Antibody Fv design against UPF0215 protein NEQ431

A loop lysine was the most distinctive residue of this site on NEQ431, a UPF0215 protein from Nanoarchaeum equitans: both chains of the starting antibody Fv met it, engaging its charge and its backbone. All structures and binding effects described here were computed, and confirming them would take experiments.

Target sequence: MKKFARFIGIDDGYFVRNVHKKTKLIGAITKHTILDGVLSREITIDGDDVSEKIIDMIKNSNHYYQIRGIILYGITFAGFNIADVELIYKNLGLPIIIVMERPPKDIFYKAIEKYKPNGIELIKKAGPIYKTKTPFGYTYYQVYGIDKDTASNIINNLAIVSKIPEPARVAHMIARGVTKGDSSKPRAGGDSNPGPAG

Starting design: VH: QVQLQESGPGLVKPSETLSLTCTVSGFSISDYYVHWVRQAPGKGLEWLGVIYYSGETDYNTPFTSRLTISVDTSKNQFSLKLSSVTAADTAVYYCARDETVKEYGSGYVWEGYFDYWGQGTLVTVSS VL: EIVLTQSPDFQSVTPKEKVTITCRASQSIGSYIHWYQQKPDQSPKLLIKYASESFSGIPSRFSGSGSGTDFTLTINSLEAEDAATYYCQQSNYWPYTFGQGTKLEIK

Computed backbone of the complex, before any changes:
Amino acid sequence: MKKFARFIGIDDGYFVRNVHKKTKLIGAITKHTILDGVLSREITIDGDDVSEKIIDMIKNSNHYYQIRGIILYGITFAGFNIADVELIYKNLGLPIIIVMERPPKDIFYKAIEKYKPNGIELIKKAGPIYKTKTPFGYTYYQVYGIDKDTASNIINNLAIVSKIPEPARVAHMIARGVTKGDSSKPRAGGDSNPGPAG
Amino acid sequence: QVQLQESGPGLVKPSETLSLTCTVSGFSISDYYVHWVRQAPGKGLEWLGVIYYSGETDYNTPFTSRLTISVDTSKNQFSLKLSSVTAADTAVYYCARDETVKEYGSGYVWEGYFDYWGQGTLVTVSS
Amino acid sequence: EIVLTQSPDFQSVTPKEKVTITCRASQSIGSYIHWYQQKPDQSPKLLIKYASESFSGIPSRFSGSGSGTDFTLTINSLEAEDAATYYCQQSNYWPYTFGQGTKLEIK
Repeated sequence: MKKFARFIGIDDGYFVRNVHKKTKLIGAITKHTILDGVLSREITIDGDDVSEKIIDMIKNSNHYYQIRGIILYGITFAGFNIADVELIYKNLGLPIIIVMERPPKDIFYKAIEKYKPNGIELIKKAGPIYKTKTPFGYTYYQVYGIDKDTASNIINNLAIVSKIPEPARVAHMIARGVTKGDSSKPRAGGDSNPGPAG
Repeated sequence: QVQLQESGPGLVKPSETLSLTCTVSGFSISDYYVHWVRQAPGKGLEWLGVIYYSGETDYNTPFTSRLTISVDTSKNQFSLKLSSVTAADTAVYYCARDETVKEYGSGYVWEGYFDYWGQGTLVTVSS
Repeated sequence: EIVLTQSPDFQSVTPKEKVTITCRASQSIGSYIHWYQQKPDQSPKLLIKYASESFSGIPSRFSGSGSGTDFTLTINSLEAEDAATYYCQQSNYWPYTFGQGTKLEIK
């Protein structure tokens, strides 16, 4: 990976289902691991607009031609608003890496079948889940428009304080900070997100 | 301080409805699912069902016809009703919380473990 | 539904010994297994989450391992206060299910 490559990490903000209609979608652009820009849109809770909002947010940014790849923090946003990686790739020409702390539970797939059945095909497009060892534990990921070994190298070069690469980690913090008022998650006993920082 | 507290009658007659309340404090109910678990005397733990604060539920299959779990968000109270009880429904009943979390994004998911439990309440089904 | 079979059902143990409790799932549950300790007349207490992650405040003598269908809870150097019943619980599938329990007593 080039030392100065730009990546955009994407995550959604806090919401309460059946109270909020929309939440924030945050793009964090890093030059390597240093934050270089922040983009935002709103997306519909349990809606169908996240793919178009990702495309619009990136395509209309001053960073578009410098971004080398997209790092999605999961495939679902604002509940069951599910990213169409094929559509995003076709419109932006950028490789996509989906990162997660753990493989989804069967309960998650059952919930999609029950509440968002047309989302099954979108999940299927993202392909198999791989894992890669980082200094902070195993990171699980999927790829679109990039081979798994190149994606593994990108993850390891960008995972500097946790097993989640900096663009996605920072997008998560900003999204939570602007929607809940504090980027910290209340202590619930154990955390799947921050790896060892020191 | 996180607290869950079960309350309700300790004695219920056969064929009647068992009714319990779980009152919670020290956390935002919108960030958690509340589950009900019971334990018959000298026996293991049995999961009954779950409710999200907005009213969605999932019930264990044997109980789907008899069990109702509900929430009163203005009182931070979760309720369990089990109809047509028999001696087999004699148990200690617990409520327990399970955090909603980002898994595979912002999907409809739970942590899957119970970090805090109520102290439990014994309900005896007897004539 | 997922059946969790614990072994042994009961064990009488000497303090300072290493104790191993197993939990076998009827089909793969990934790492979505959690371990609880229950002392007489008390609520269950979470020890290990996600097969191997220690819950906050749990003594380091408790550890967990495994993935797929075979899981273990290990107590290194048992203490008298560890006399309790131990349960595994899976969260990969509805309904959540518990193992039948393993009772540990002190000799």

Numbering ran sequentially along each chain. Binder residues are marked VH or VL, and unmarked residues are the target's.

At the start, the long CDR-H3 loop supplied much of the interface. VH E103 formed a salt bridge with that lysine, K105, while VH K102 paired with D11 and D12. VH Y104 sat among I75, M100, P104 and F108. The light chain covered the stretch from R102 to I107.

The first mutant combined VH F27G, VH S54E and VL Y93S. VH F27 in CDR-H1 had no stable target contact, VH S54 in CDR-H2 grazed N18, and VL Y93 in CDR-L3 rested against D106. In the predictions, the set appeared to improve binding, and it became the current lead. VH G27 stayed clear of the target, VH E54 still grazed N18, and VL S93 only brushed D106 and I107. A small polar side chain may have suited the acidic D106 better than a bulky ring, but no new contact explained the gain and no substitution was isolated.

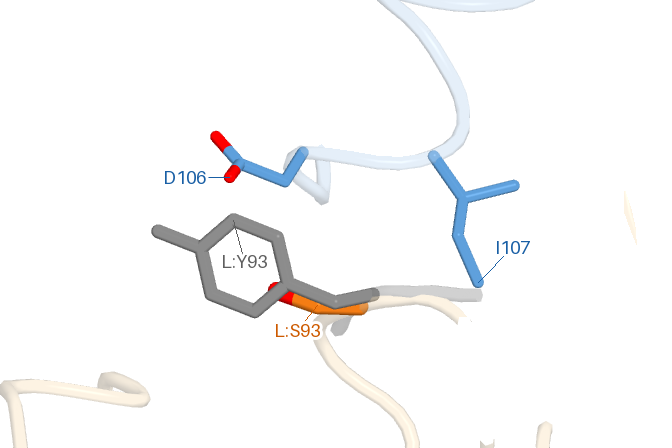
VL Y93S beside target D106 and I107, with the old side chain gray, the new one orange and target residues blue. Each close-up shows one of several predicted models, with close polar atoms joined by dashes; the discussion ignores those that don't recur across predictions.

Next came VH Y53W in CDR-H2 with VH Y108W and VH V109I in CDR-H3. In the current lead, VH Y53 lay against R17, F80 and Y115, VH Y108 skimmed R17, and VH V109 just reached K105 and F108. With these substitutions, engagement was predicted to be preserved, and the lead was unchanged. VH W53 kept the same neighbors, VH W108 met F15 and hydrogen-bonded through its backbone to R17, and VH I109 settled against F108. The added nonpolar contact apparently brought little net benefit.

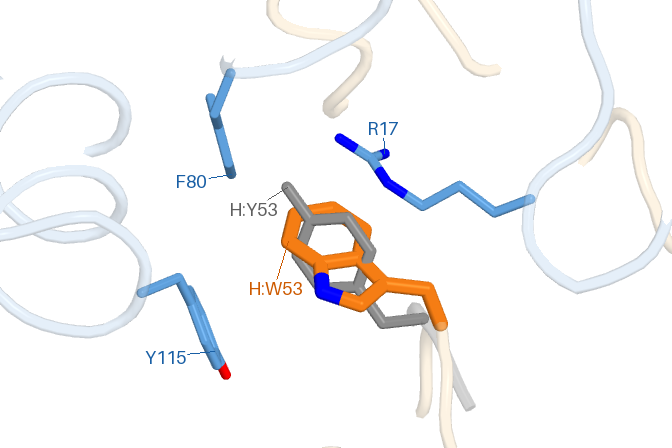
VH Y53W with target R17, F80 and Y115.

VH Y53Q was paired with VL E53D, replacing the ring beside R17, F80 and Y115 and shortening the CDR-L2 acid that bridged to R102. This mutant was predicted to bind much like the current lead and was not kept. In a shifted pose, VH Q53 only brushed V16 and R17, VL D53 retained the salt bridge, and VH R97 and VH E99 reached A188 in the target's C-terminal tail. Either the ring mattered little or the new contacts offset its loss.

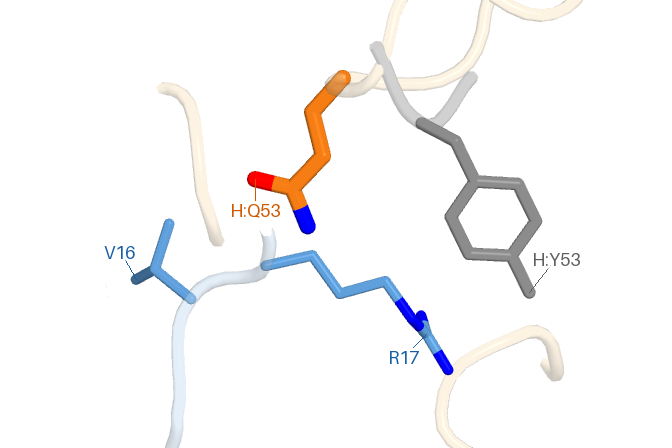
VH Y53Q near target V16 and R17, with the old binder laid onto the new pose.

Another mutant carried VH E54S, VH E56S and VH V109I. VH E54 had grazed N18, and VH V109 had grazed K105 and F108. VH E56 in CDR-H2 had formed a salt bridge with K114 and lain against Y115, hydrogen-bonding to it. By the model's estimate, the set probably left the binder holding less tightly, and it was dropped. The Fv adopted a different pose, with VH I109 against tail residues N193 to A197, while VH S56 kept Y115 but lost K114. The rearrangement may have been the cost, though no single substitution could be blamed.

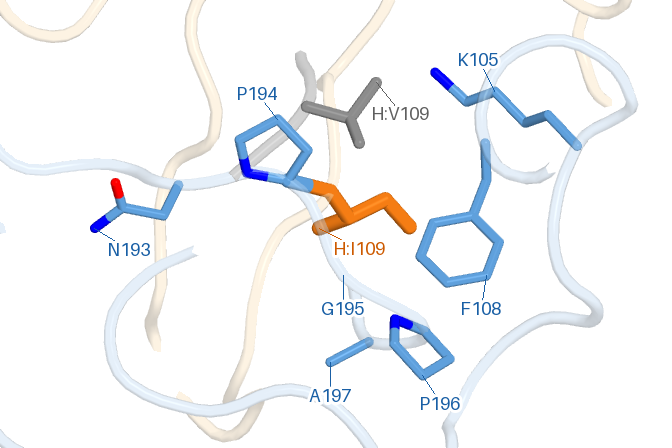
VH V109I with target K105, F108 and N193 to A197.

VH E56S was then combined with VH E99S and VH Y108W. VH E56 had engaged K114 and Y115, VH E99 in CDR-H3 had no consistent partner, and VH Y108 had skimmed R17. Following these substitutions, the binder was predicted to bind about as strongly as before, so the current lead stood. VH W108 nestled among G79, F80, F108 and A111, VH S56 hardly reached Y115, and VH D58 took over the bridge to K114. VL E53 lost its bridge to R102, so gains and losses may have cancelled.

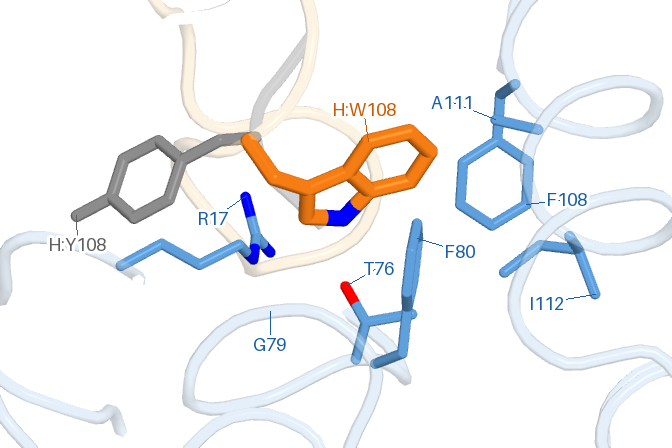
VH Y108W with target R17, G79, F80, F108 and A111.

VH E56S and VH V109I were also tried as a pair, replacing the acid at K114 and Y115 and the valine near K105 and F108. Their computed effect on binding was neutral, and neither was adopted. VH S56 had no lasting target contact, and VH I109 leaned on F108. The bridge from VH E56 thus seemed dispensable, and its loss alone was unlikely to explain the earlier setback, which had also involved VH E54S.

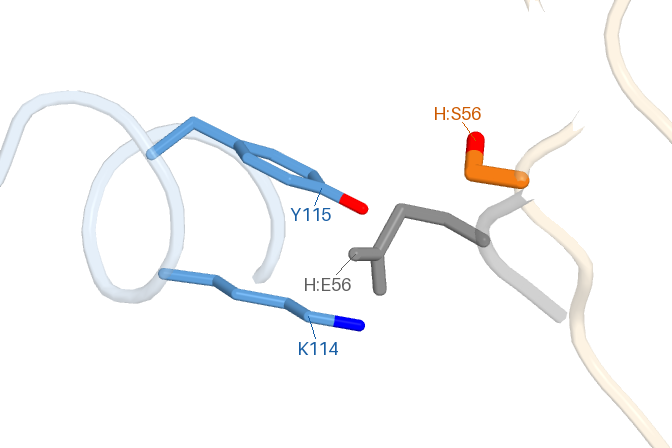
VH E56S with target K114 and Y115.

The next mutant combined VH E54S, VH Y108W and VH W110F. VH E54 and VH Y108 had lightly touched N18 and R17, respectively, while VH W110 in CDR-H3 had rested on I107 and made a backbone hydrogen bond to K105. The set appeared to improve predicted binding and became the current lead, restoring the original VH S54. The pose shifted, and VH W108 lay against F80 and Y115. VH F110 kept the backbone bond but gave up I107, and VH S54 still grazed N18. The larger ring of VH W108 plausibly suited the aromatic patch, but it had appeared in two neutral mutants, so any benefit likely depended on its companions.

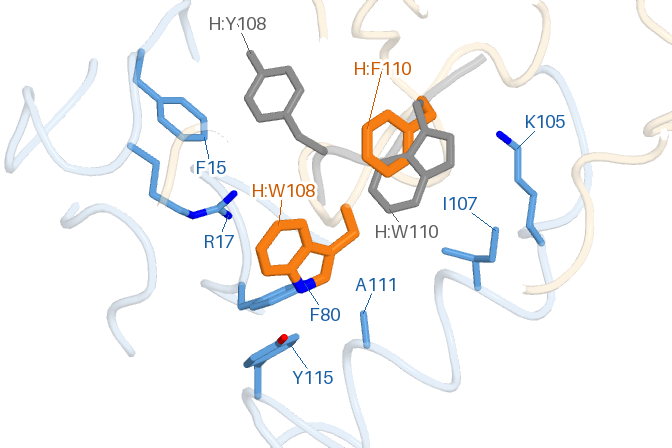
VH Y108W and VH W110F with target R17, F80, K105, I107 and Y115.

VH V109I was tested alone on this lead, where the valine had no persistent target contact. With the isoleucine, engagement was expected to be preserved, and the current lead stayed. VH I109 reached F108 and the pose shifted, giving VH D31 a hydrogen bond to Y14 while VH E56 lost its own to Y115. One extra carbon against F108 was apparently too little to matter.

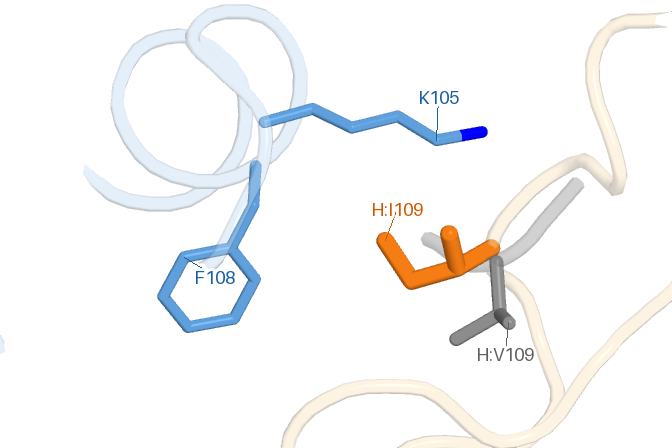
VH V109I with target K105 and F108.

VH V50Y enlarged a CDR-H2 residue that made no regular contact with the target. The mutant was essentially no different from the current lead in modelled binding and was set aside. The tyrosine also stayed off the target, but the pose moved. VH Y53 gained a hydrogen bond to the R17 backbone, and VH K102 gained one to H172 while losing its bridge to D12. These and other exchanges seemed to balance.

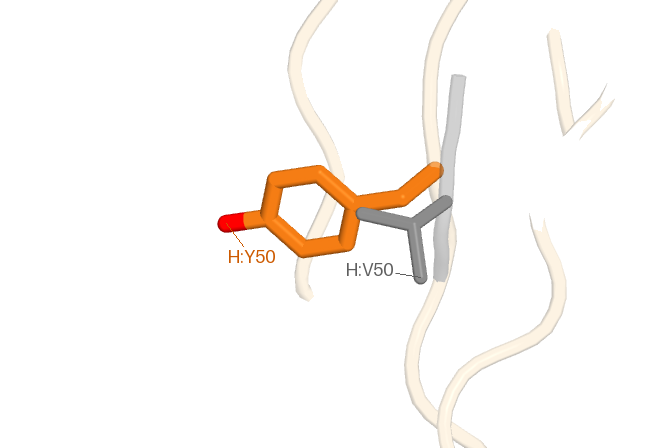
VH V50Y, with no target residue close enough to be drawn.

VH E56D shortened the acid that lay against Y115 and hydrogen-bonded to it. Judging by the prediction, it probably left binding just as tight, and it was not kept. In a shifted pose, VH D56 held that hydrogen bond, bridged to K114 and touched A197. VL Y32 came away from R102 and VL N92 lost a hydrogen bond to the D106 backbone, which may have offset the new charge pair.

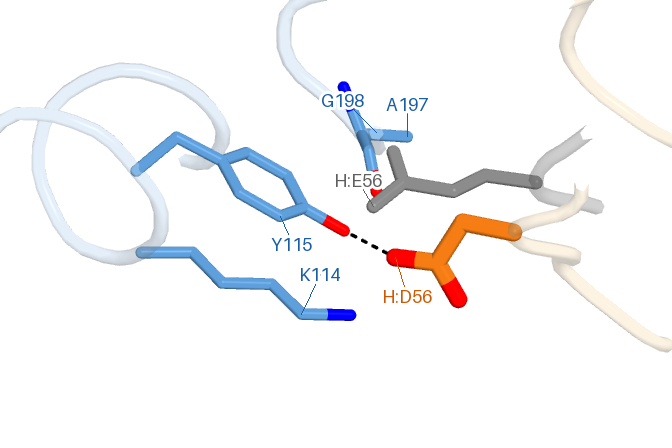
VH E56D with target K114, Y115, A197 and G198.

VH V50Y and VH V109I were then combined, replacing two valines that lacked stable target contacts. Following both substitutions, the binder was predicted to bind slightly more strongly, and it became the current lead. VH Y50 remained off the target, and VH I109 only brushed F80 and F108. As the pose shifted, VH Y53 bonded to the R17 backbone and VH E56 lost its hold on Y115. Each substitution had been neutral alone, so together they may have subtly reseated the loops, though the contacts did not clearly explain the gain.

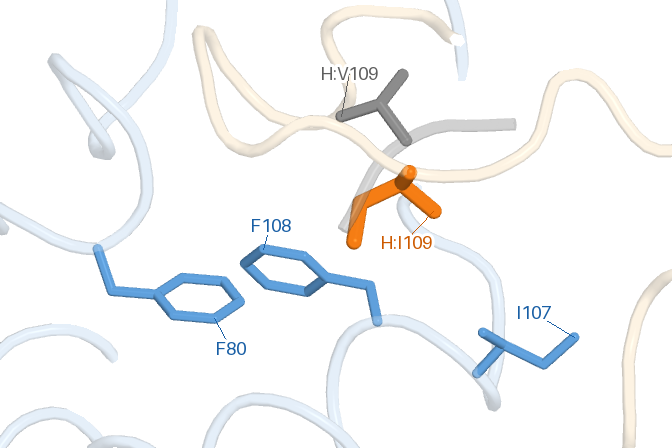
VH V109I with target F80, I107 and F108.

VH E56D was revisited in this background, where the glutamate only grazed Y115. Its predicted effect on binding was neutral, leaving the current lead in place. VH D56 hydrogen-bonded to Y115, and the Fv moved to touch G190, D191 and G198 in the tail. In CDR-H1, VH S30 lost Y14 and V16, and VH D31 lost its salt bridge to K180, in what looked like an even trade.

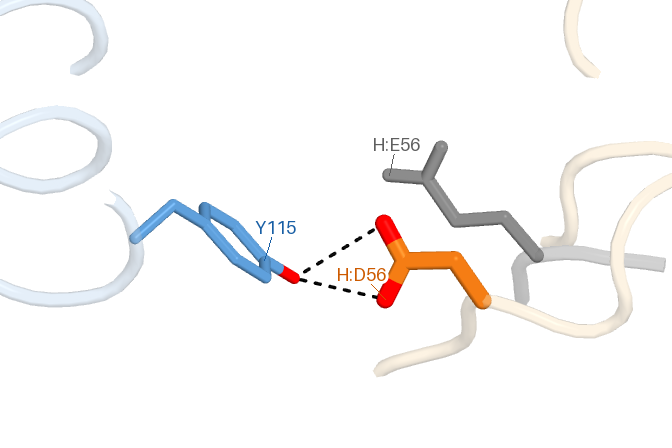
VH E56D with target Y115.

Another mutant paired VH S30T with VH E56D. The serine had hydrogen-bonded to Y14 and rested on V16, and the glutamate had grazed Y115. The pair appeared to have no real effect on computed binding and was not carried forward. VH T30 kept V16 but lost the hydrogen bond, VH D56 scarcely reached Y115, and a shift brought the VH N-terminus against A188 and G189. The bond to Y14 therefore seemed nonessential.

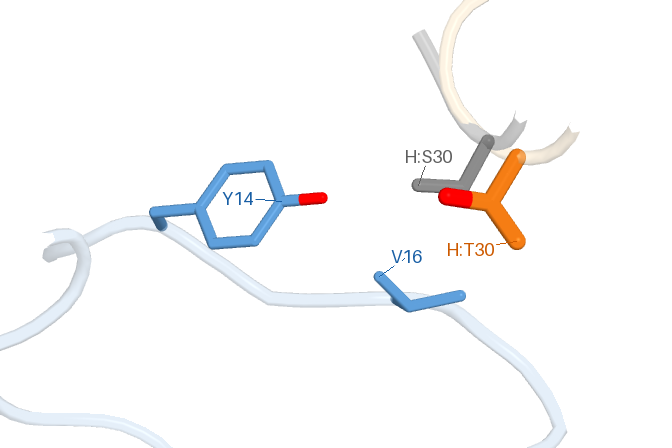
VH S30T with target Y14 and V16.

VH G107L, VH W108V and VH I109Y redistributed bulk along CDR-H3. The glycine had skimmed T76 and G79, the tryptophan had by now settled on F15, and the isoleucine had brushed F80 and F108. With this set, engagement was predicted to be slightly impaired, and the current lead was retained. VH L107 pressed against G79, F80 and F108, with a backbone hydrogen bond to T76. VH Y109 met I107, F108 and A111 and bonded to the I107 backbone. However, VH V108 hardly reached F15, and the shifted pose broke the CDR-H1 contacts with Y14, V16 and K180. Filling one patch may have cost more elsewhere than it gained.

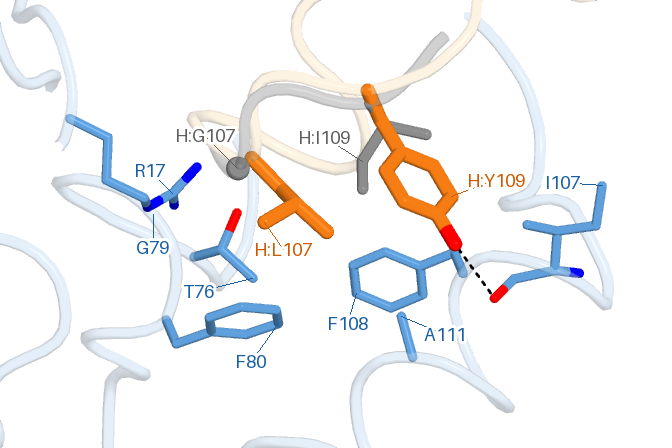
VH G107L and VH I109Y with target T76, G79, F80, I107, F108 and A111.

VH S30T was also combined with VH T100E in CDR-H3. The serine had engaged Y14 and V16, and VH T100 had lightly touched K185. This mutant was a weaker predicted binder than the current lead and was dropped. VH E100 made no salt bridge with K185 and merely grazed R17. The pose shifted, putting VH T30 against N193 and VH S28 against D191, while VH D31 lost K180 and VH Y53 lost V16. Since VH S30T had been tolerated alongside VH E56D, the added charge was the likelier cause, although it was never tested alone.

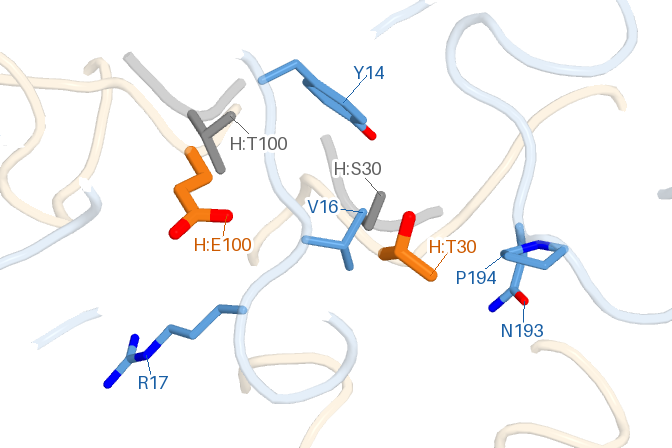
VH S30T and VH T100E with target Y14, V16, R17, N193 and P194.

The best design overall was the lead carrying VH F27G, VH V50Y, VH Y108W, VH V109I, VH W110F and VL Y93S. It was predicted to bind far better than the starting design, and its interface was modelled with confidence.

Final design: VH: QVQLQESGPGLVKPSETLSLTCTVSGGSISDYYVHWVRQAPGKGLEWLGYIYYSGETDYNTPFTSRLTISVDTSKNQFSLKLSSVTAADTAVYYCARDETVKEYGSGWIFEGYFDYWGQGTLVTVSS VL: EIVLTQSPDFQSVTPKEKVTITCRASQSIGSYIHWYQQKPDQSPKLLIKYASESFSGIPSRFSGSGSGTDFTLTINSLEAEDAATYYCQQSNSWPYTFGQGTKLEIK

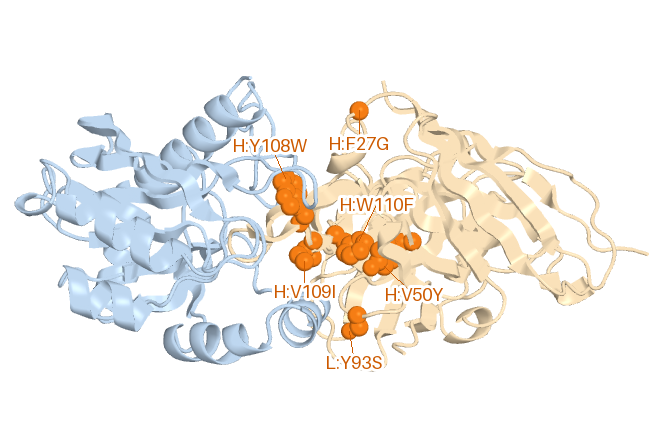
The whole final complex, with the target pale blue, the binder pale orange and side chains that differ from the start as orange spheres.

The predictions favored a CDR-H3 that matched the target's charges and filled its hydrophobic pocket: a base at VH K102 for D11 and D12, an acid at VH E103 for K105, and an aromatic ring at VH Y104 among I75, M100, P104 and F108, with a hydrogen bond to Q142. The small VH S106 bonded to T76 and G79, and the backbone of VH F110 and VH E111 held K105. On the light chain, the rings of VL Y32 and VL Y50 and the acid VL E53 met R102, VL N92 bonded to the backbone of D106 and I107, and aromatic VL W94 and VL Y96 covered I107. Most of these positions were never varied, so their importance was inferred from contacts.

Around that core, the predictions favored tryptophan at VH 108 with phenylalanine at VH 110 and serine at VH 54, small residues at VH 27 and VL 93, and, slightly, tyrosine at VH 50 with isoleucine at VH 109, always as combinations. VH S30, VH D31 and VH Y53 held the edge formed by Y14, V16, R17 and K180, although VH 53 accepted other side chains, as VH 56 usually did. The predictions argued against an acid at VH 100 alongside VH S30T and, mildly, against moving bulk from VH 108 to its neighbors. New contacts with the glycine-rich, probably flexible C-terminal tail never came with a predicted gain.